# Reading a nanobody interface, swap by swap

The target is a four helix bundle protein.

Target sequence: MYQDLKVYQSAMGLCVVVYRITTGFPRIERFGLVSQMRRAAVSVSSNVAEGAERHSLKEQLRFYYIARGSITELKTQLDLSQRLGYICQDSVNVTNETYKLLNGLIRSVNYRIKQQAEPVTSNQ

Starting nanobody, numbered sequentially along the chain: DVQLVESGGGSVQAGGSLRLSCAASGKTILPVVYGWFRQAPGKEREGVAAGWLGLDNWYYADSVKGRFTVSLDNAENTVYLQMNSLKPEDTALYYCAAKGARFASRSLSPDGYYWGQGTQVTVSS

The predicted pose of the binder on its target:
Amino acid sequence: MYQDLKVYQSAMGLCVVVYRITTGFPRIERFGLVSQMRRAAVSVSSNVAEGAERHSLKEQLRFYYIARGSITELKTQLDLSQRLGYICQDSVNVTNETYKLLNGLIRSVNYRIKQQAEPVTSNQ
Amino acid sequence: DVQLVESGGGSVQAGGSLRLSCAASGKTILPVVYGWFRQAPGKEREGVAAGWLGLDNWYYADSVKGRFTVSLDNAENTVYLQMNSLKPEDTALYYCAAKGARFASRSLSPDGYYWGQGTQVTVSS
Repeated sequence: MYQDLKVYQSAMGLCVVVYRITTGFPRIERFGLVSQMRRAAVSVSSNVAEGAERHSLKEQLRFYYIARGSITELKTQLDLSQRLGYICQDSVNVTNETYKLLNGLIRSVNYRIKQQAEPVTSNQ
Repeated sequence: DVQLVESGGGSVQAGGSLRLSCAASGKTILPVVYGWFRQAPGKEREGVAAGWLGLDNWYYADSVKGRFTVSLDNAENTVYLQMNSLKPEDTALYYCAAKGARFASRSLSPDGYYWGQGTQVTVSS
């Protein structure tokens, strides 16, 4: 089940952190950075879950790349938030665990795709 | 305010293990960073570990790295400190600590944390 994936659990933790740190943002950002960052964070966990439920490895990979794009978007928004003085520098790094885990999953799926594509000559 | 209740302290011989727990609750502050601190008699309170709620990215003091591990039980809203290979130097009052969202960072400095009452850990030779 996708709920047992380490990357999914990490992505859900990331969502909680992003929701909580954005409660401290100025009210002017409620429909700006707050909304955008929360959407990006939710997109990470959502696309991991959706990818894990796909039958095809190539379909899984497509969703995992979307999730990775959302992490990069969120990292950019965190960096901007730090430059605007809304968060501390350490907060910019909250995406690092999820990014590392997602890259590991992507590498694993890519390896499995290559294994499926290799010819089976010894049993012909 | 956040309310933090530590438990699991006690006495153990050097080389032994203990597991501390911290139940967190509060009505006015949603914690975003948790930490463990300790204070030995006659010394300043020092940071042991700090981390973001719900992430496995704990920052440890060099003196405990590799021996102490923090974990979180989201279902029970409880933070644990597993202390292995304990030394007499680890003898201290151990505090669970939390920070709210405003300017939160994983810091081993005591500034800006809300504190529990502490639980005593004694490690004998």

All structures and binding effects here are computed, and only experiments could confirm them.

## Step 1: F103Y/R106K

In the binder's CDR3, F103 rests against target C88, while R106 meets target D90 through packing, a salt bridge and a backbone hydrogen bond. What does F103Y/R106K do?

Prediction: The modelled interaction gets weaker. Both new residues only graze their partners, and although binder S105 gains contact with D90, binder W52 loses its hold there and D56 loses a bond to target E97. Loosening around D90 may be responsible, but neither swap can be singled out.

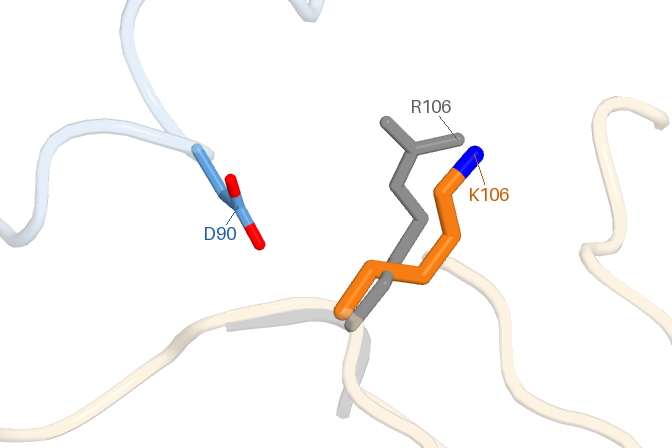
R106K beside target D90, with the old side chain gray, the new one orange and the target blue. These views use one predicted model apiece and draw its polar contacts as dashes; the discussion ignores those that don't recur across predictions.

## Step 2: D56N

Binder D56, in CDR2, hydrogen-bonds through its backbone to target E97, with the two negative charges close together. What follows from D56N?

Prediction: Modelled binding is about the same, so the starting design remains the running best. N56 keeps the bond and removes the charge pairing, which apparently costs little.

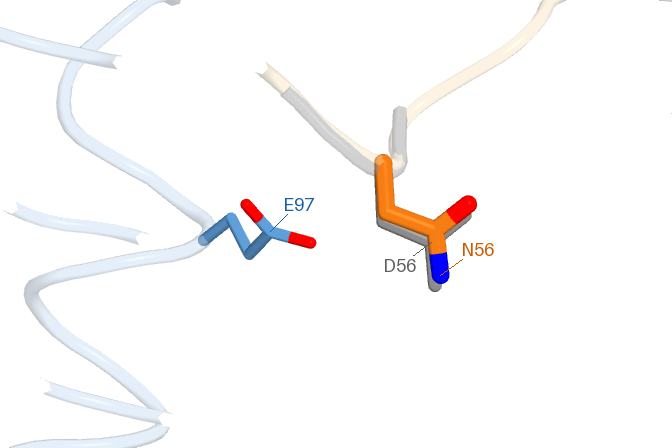
D56N beside target E97.

## Step 3: V32Y

Binder V32, in CDR1, lies against target R20. How does V32Y fare?

Prediction: The computed interaction becomes far weaker, and the binder cannot be placed reliably. Tyrosine's ring may be too large for the space valine fills.

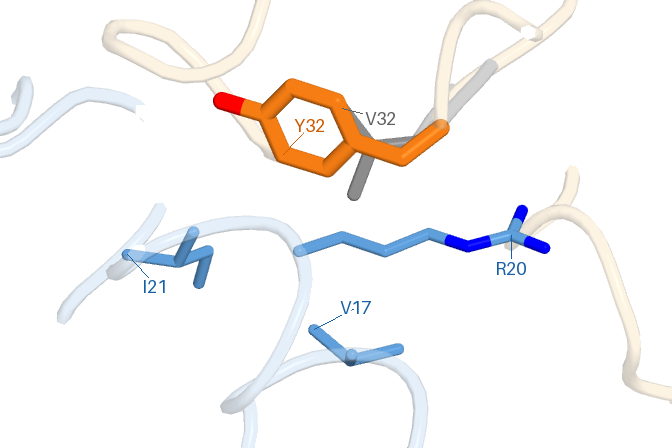
V32Y with target V17, R20 and I21.

## Step 4: F103V

The ring of binder F103 touches C88 in a target loop. What is the effect of F103V?

Prediction: Modelled binding weakens. No dependable structure emerges, but valine plausibly lacks the reach and broad surface that phenylalanine offers this loop.

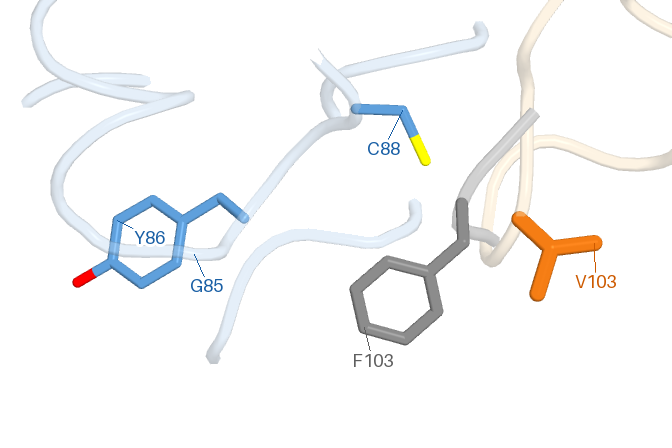
F103V with target G85, Y86 and C88.

## Step 5: R106W

Binder R106 pairs its positive charge with target D90. What happens with R106W?

Prediction: The interaction is much weaker in the model, with no trustworthy bound arrangement. Tryptophan cannot form a salt bridge, and its rigid bulk may also fit poorly.

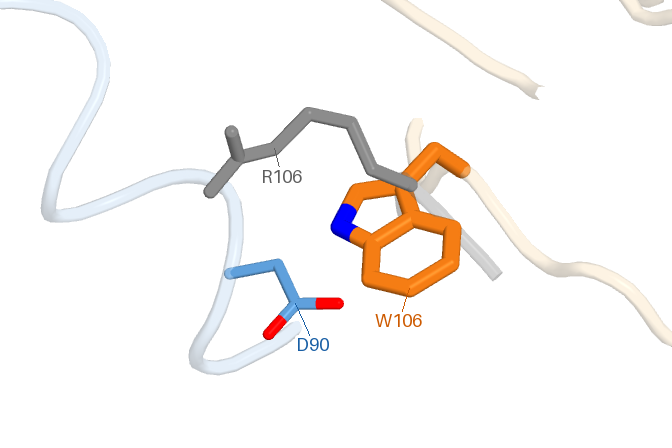
R106W beside target D90.

## Step 6: R106Y

R106Y puts a ring with a hydroxyl in place of the same binder arginine at target D90. How does the design respond?

Prediction: Computed binding falls sharply, and the geometry is uncertain. Neither aromatic residue replaces arginine, and the lysine variant, which also carries F103Y, falls short too, so both charge and shape may matter.

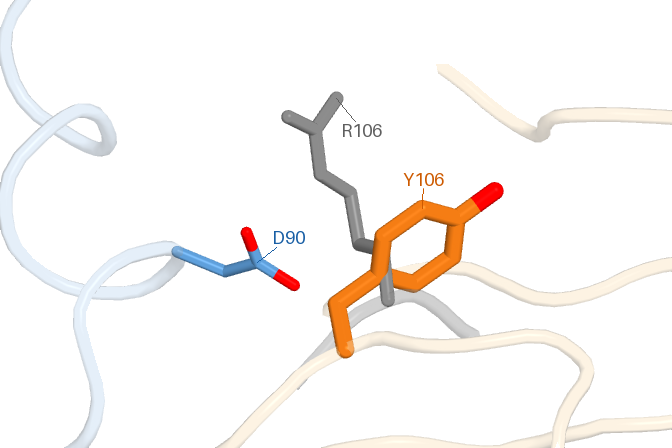
R106Y beside target D90.

## Step 7: W52N

In the binder's CDR2, W52 contacts target V17, D90, S91 and V94 and hydrogen-bonds to D90. What does W52N bring?

Prediction: A weaker modelled interaction results. The new contacts cannot be read with confidence, but asparagine is probably too small and polar to cover the two target valines.

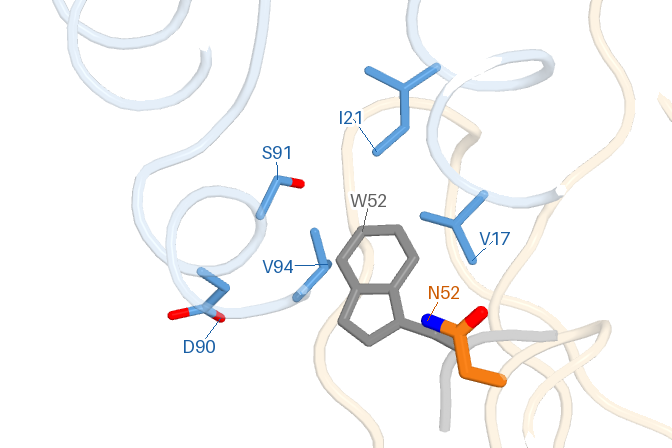
W52N with target V17, I21, D90, S91 and V94.

## Step 8: P31K/G54I

The backbone of binder P31, in CDR1, bonds to target R20, while G54 in CDR2 just brushes target G13. What comes of P31K/G54I?

Prediction: The modelled interaction gets far weaker, leaving the binder's placement unresolved. Lysine may repel R20, or isoleucine may crowd the target helix near G13, but the paired swaps cannot separate these possibilities.

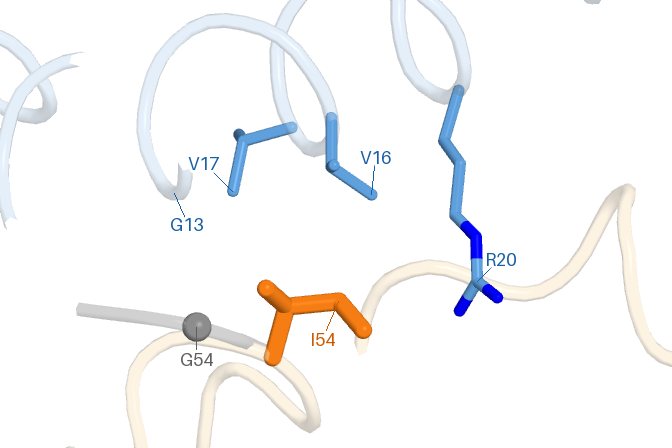
G54I with target G13, V16, V17 and R20.

## Step 9: P31E

P31E introduces a negative charge where the binder's backbone bonds to target R20. Does binding change?

Prediction: It gets weaker in the model. Glutamate might be expected to attract arginine, and without a reliable structure the contacts offer no explanation.

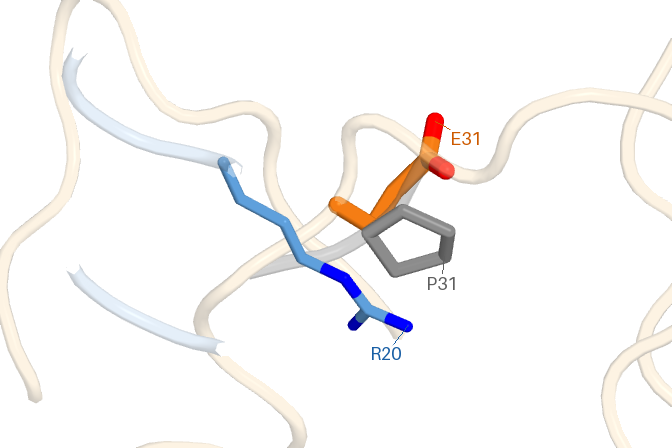
P31E beside target R20.

## Step 10: W52Y

Binder W52 spans target V17, D90, S91 and V94, hydrogen-bonding only to D90. What does W52Y do?

Prediction: The modelled interaction gets stronger, and this design becomes the running best. Y52 still packs against V17, D90 and V94 and bonds to D90, and it adds hydrogen bonds to the side chain and backbone of S91. Binder S105 also settles against D90. Tyrosine seems to suit this mixed patch, with a ring for the valines and a hydroxyl for their polar neighbors.

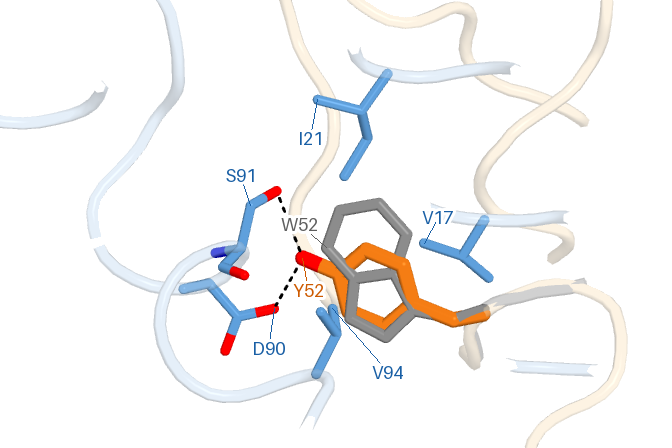
W52Y with target V17, I21, D90, S91 and V94.

## Step 11: P31I

With Y52 carried forward, binder P31 still bonds through its backbone to target R20. How does P31I turn out?

Prediction: Computed binding strengthens, and I31 joins the running best. The backbone bond survives, and binder T28 adds another to R20. Binder D56 loses both its bond and its charge repulsion with target E97. Replacing rigid proline may let CDR1 settle around R20, though the glutamate result suggests that not every replacement will do.

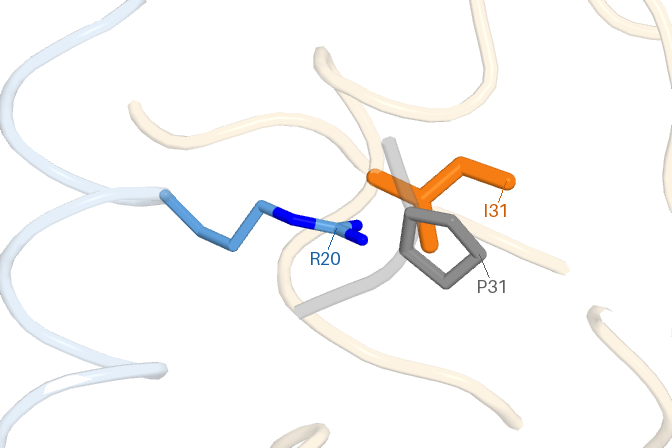
P31I beside target R20.

## Step 12: L30N

In the running best, binder L30 in CDR1 makes only glancing contact with target T23. What is the effect of L30N?

Prediction: The interaction weakens in the model. N30 has no lasting target contact, although binder L55 gains one with target L14. These small changes do not clearly explain the loss; leucine may help shape the loop.

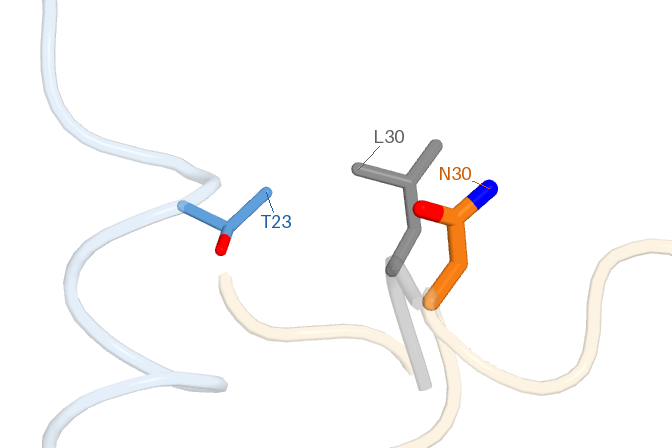
L30N beside target T23.

## Step 13: D56N

Binder D56 now has no consistent partner on the target. What does D56N do in this setting?

Prediction: Modelled binding is essentially unchanged, and D56 stays. N56 finds no steady partner either, which fits a position that contributes little.

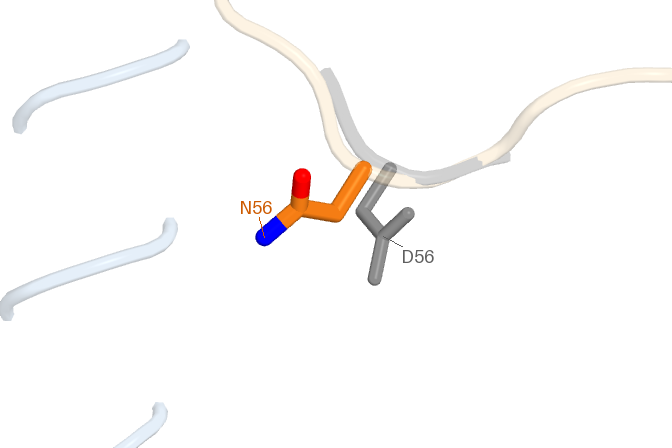
D56N, with no target residue near enough to be drawn.

## Step 14: R102T/S105R

In CDR3, binder R102 hydrogen-bonds to the backbone of target G85, and binder S105 sits against target D90. What follows from R102T/S105R?

Prediction: The computed interaction is far weaker, with no reliable picture of the complex. Threonine may not reach G85, and arginine may be too bulky beside D90 despite its favorable charge. Either swap, or both, could be responsible.

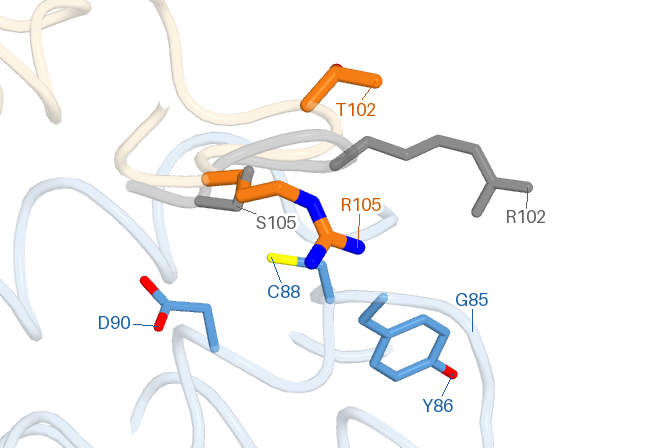
R102T/S105R with target G85, Y86, C88 and D90.

## Step 15: Y52W

Binder Y52 touches target V17, D90, S91 and V94 and hydrogen-bonds to D90 and S91. What happens with Y52W now that I31 is present?

Prediction: Modelled binding becomes much weaker, so Y52 stays. Tryptophan touches the same residues and keeps the D90 bond but loses the bonds to S91. Those bonds are therefore the likely source of tyrosine's advantage.

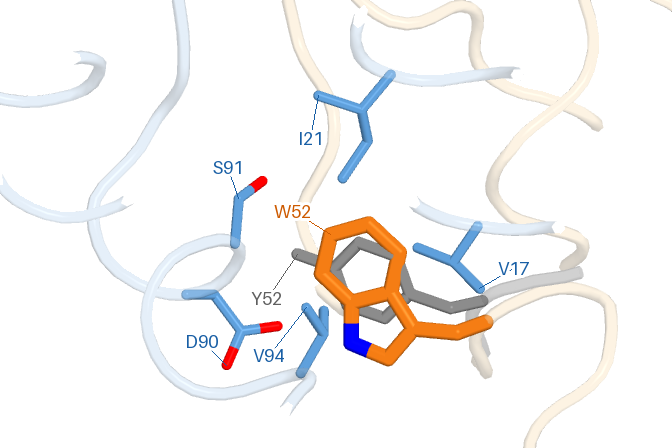
Y52W with target V17, I21, D90, S91 and V94.

## Step 16: I29N/L53V

Binder I29 in CDR1 lies against target R20 and T23, and binder L53 in CDR2 also leans on R20. How does I29N/L53V fare?

Prediction: The modelled interaction gets far stronger, and both swaps enter the running best. N29 only skims R20 and T23, while V53 keeps the packing against R20. Binder L30 now rests on T23, and framework N74 gains a hydrogen bond to R20. The swaps may let neighboring residues fit more closely around the target helix, but their separate contributions are unknown.

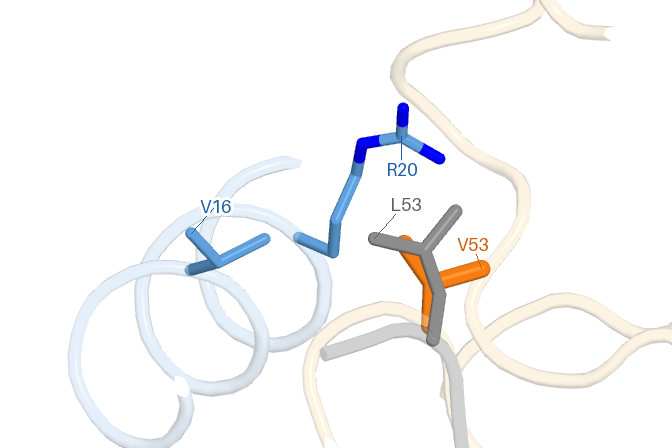
L53V with target V16 and R20.

## What this target wants from a binder

The best design overall carries I29N/P31I/W52Y/L53V. Its predicted binding is far stronger than that of the starting nanobody, and its interface is modelled with confidence.

Final sequence: DVQLVESGGGSVQAGGSLRLSCAASGKTNLIVVYGWFRQAPGKEREGVAAGYVGLDNWYYADSVKGRFTVSLDNAENTVYLQMNSLKPEDTALYYCAAKGARFASRSLSPDGYYWGQGTQVTVSS

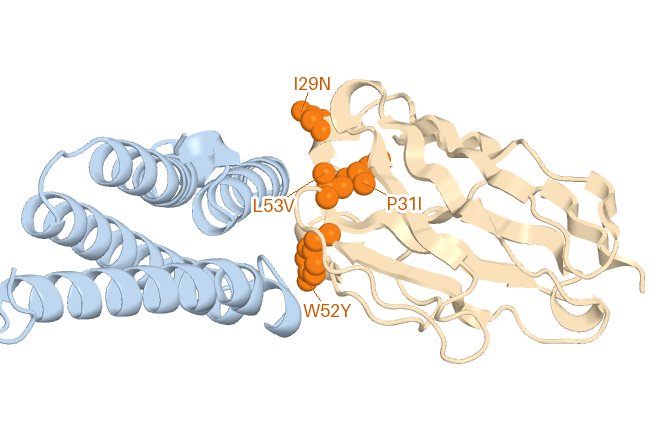
The whole final complex, with the target pale blue, the binder pale orange and the side chains changed by I29N/P31I/W52Y/L53V as orange spheres.

The predictions favor tyrosine at binder position 52, where it covers target V17 and V94 while hydrogen-bonding to D90 and S91. Binder L55 adds nonpolar contact with the same valines.

They also favor surrounding target R20 with backbone bonds from binder T28 and I31, a hydrogen bond from N74, and compact nonpolar side chains at 32 and 53. V53 is supported only together with N29. Nearby, binder L30 covers target T23, while V32 and A101 cover target I21.

In CDR3, the predictions favor keeping the original residues. The backbones of binder A104 and R106 bond to target S91 and D90 respectively, and the small S105 fits against D90. Phenylalanine at 103 and arginine at 106 outperform the alternatives tried, although F103's packing and R106's salt bridge are not among the final contacts.

In the binder, the models argue against aromatic bulk at 32 or 106, asparagine at 30 or 52, glutamate at 31, valine at 103, and the pairs F103Y/R106K, P31K/G54I and R102T/S105R. Placing an opposite charge near target R20 or D90 does not guarantee stronger predicted binding; close fit and well-placed hydrogen bonds appear to count for more.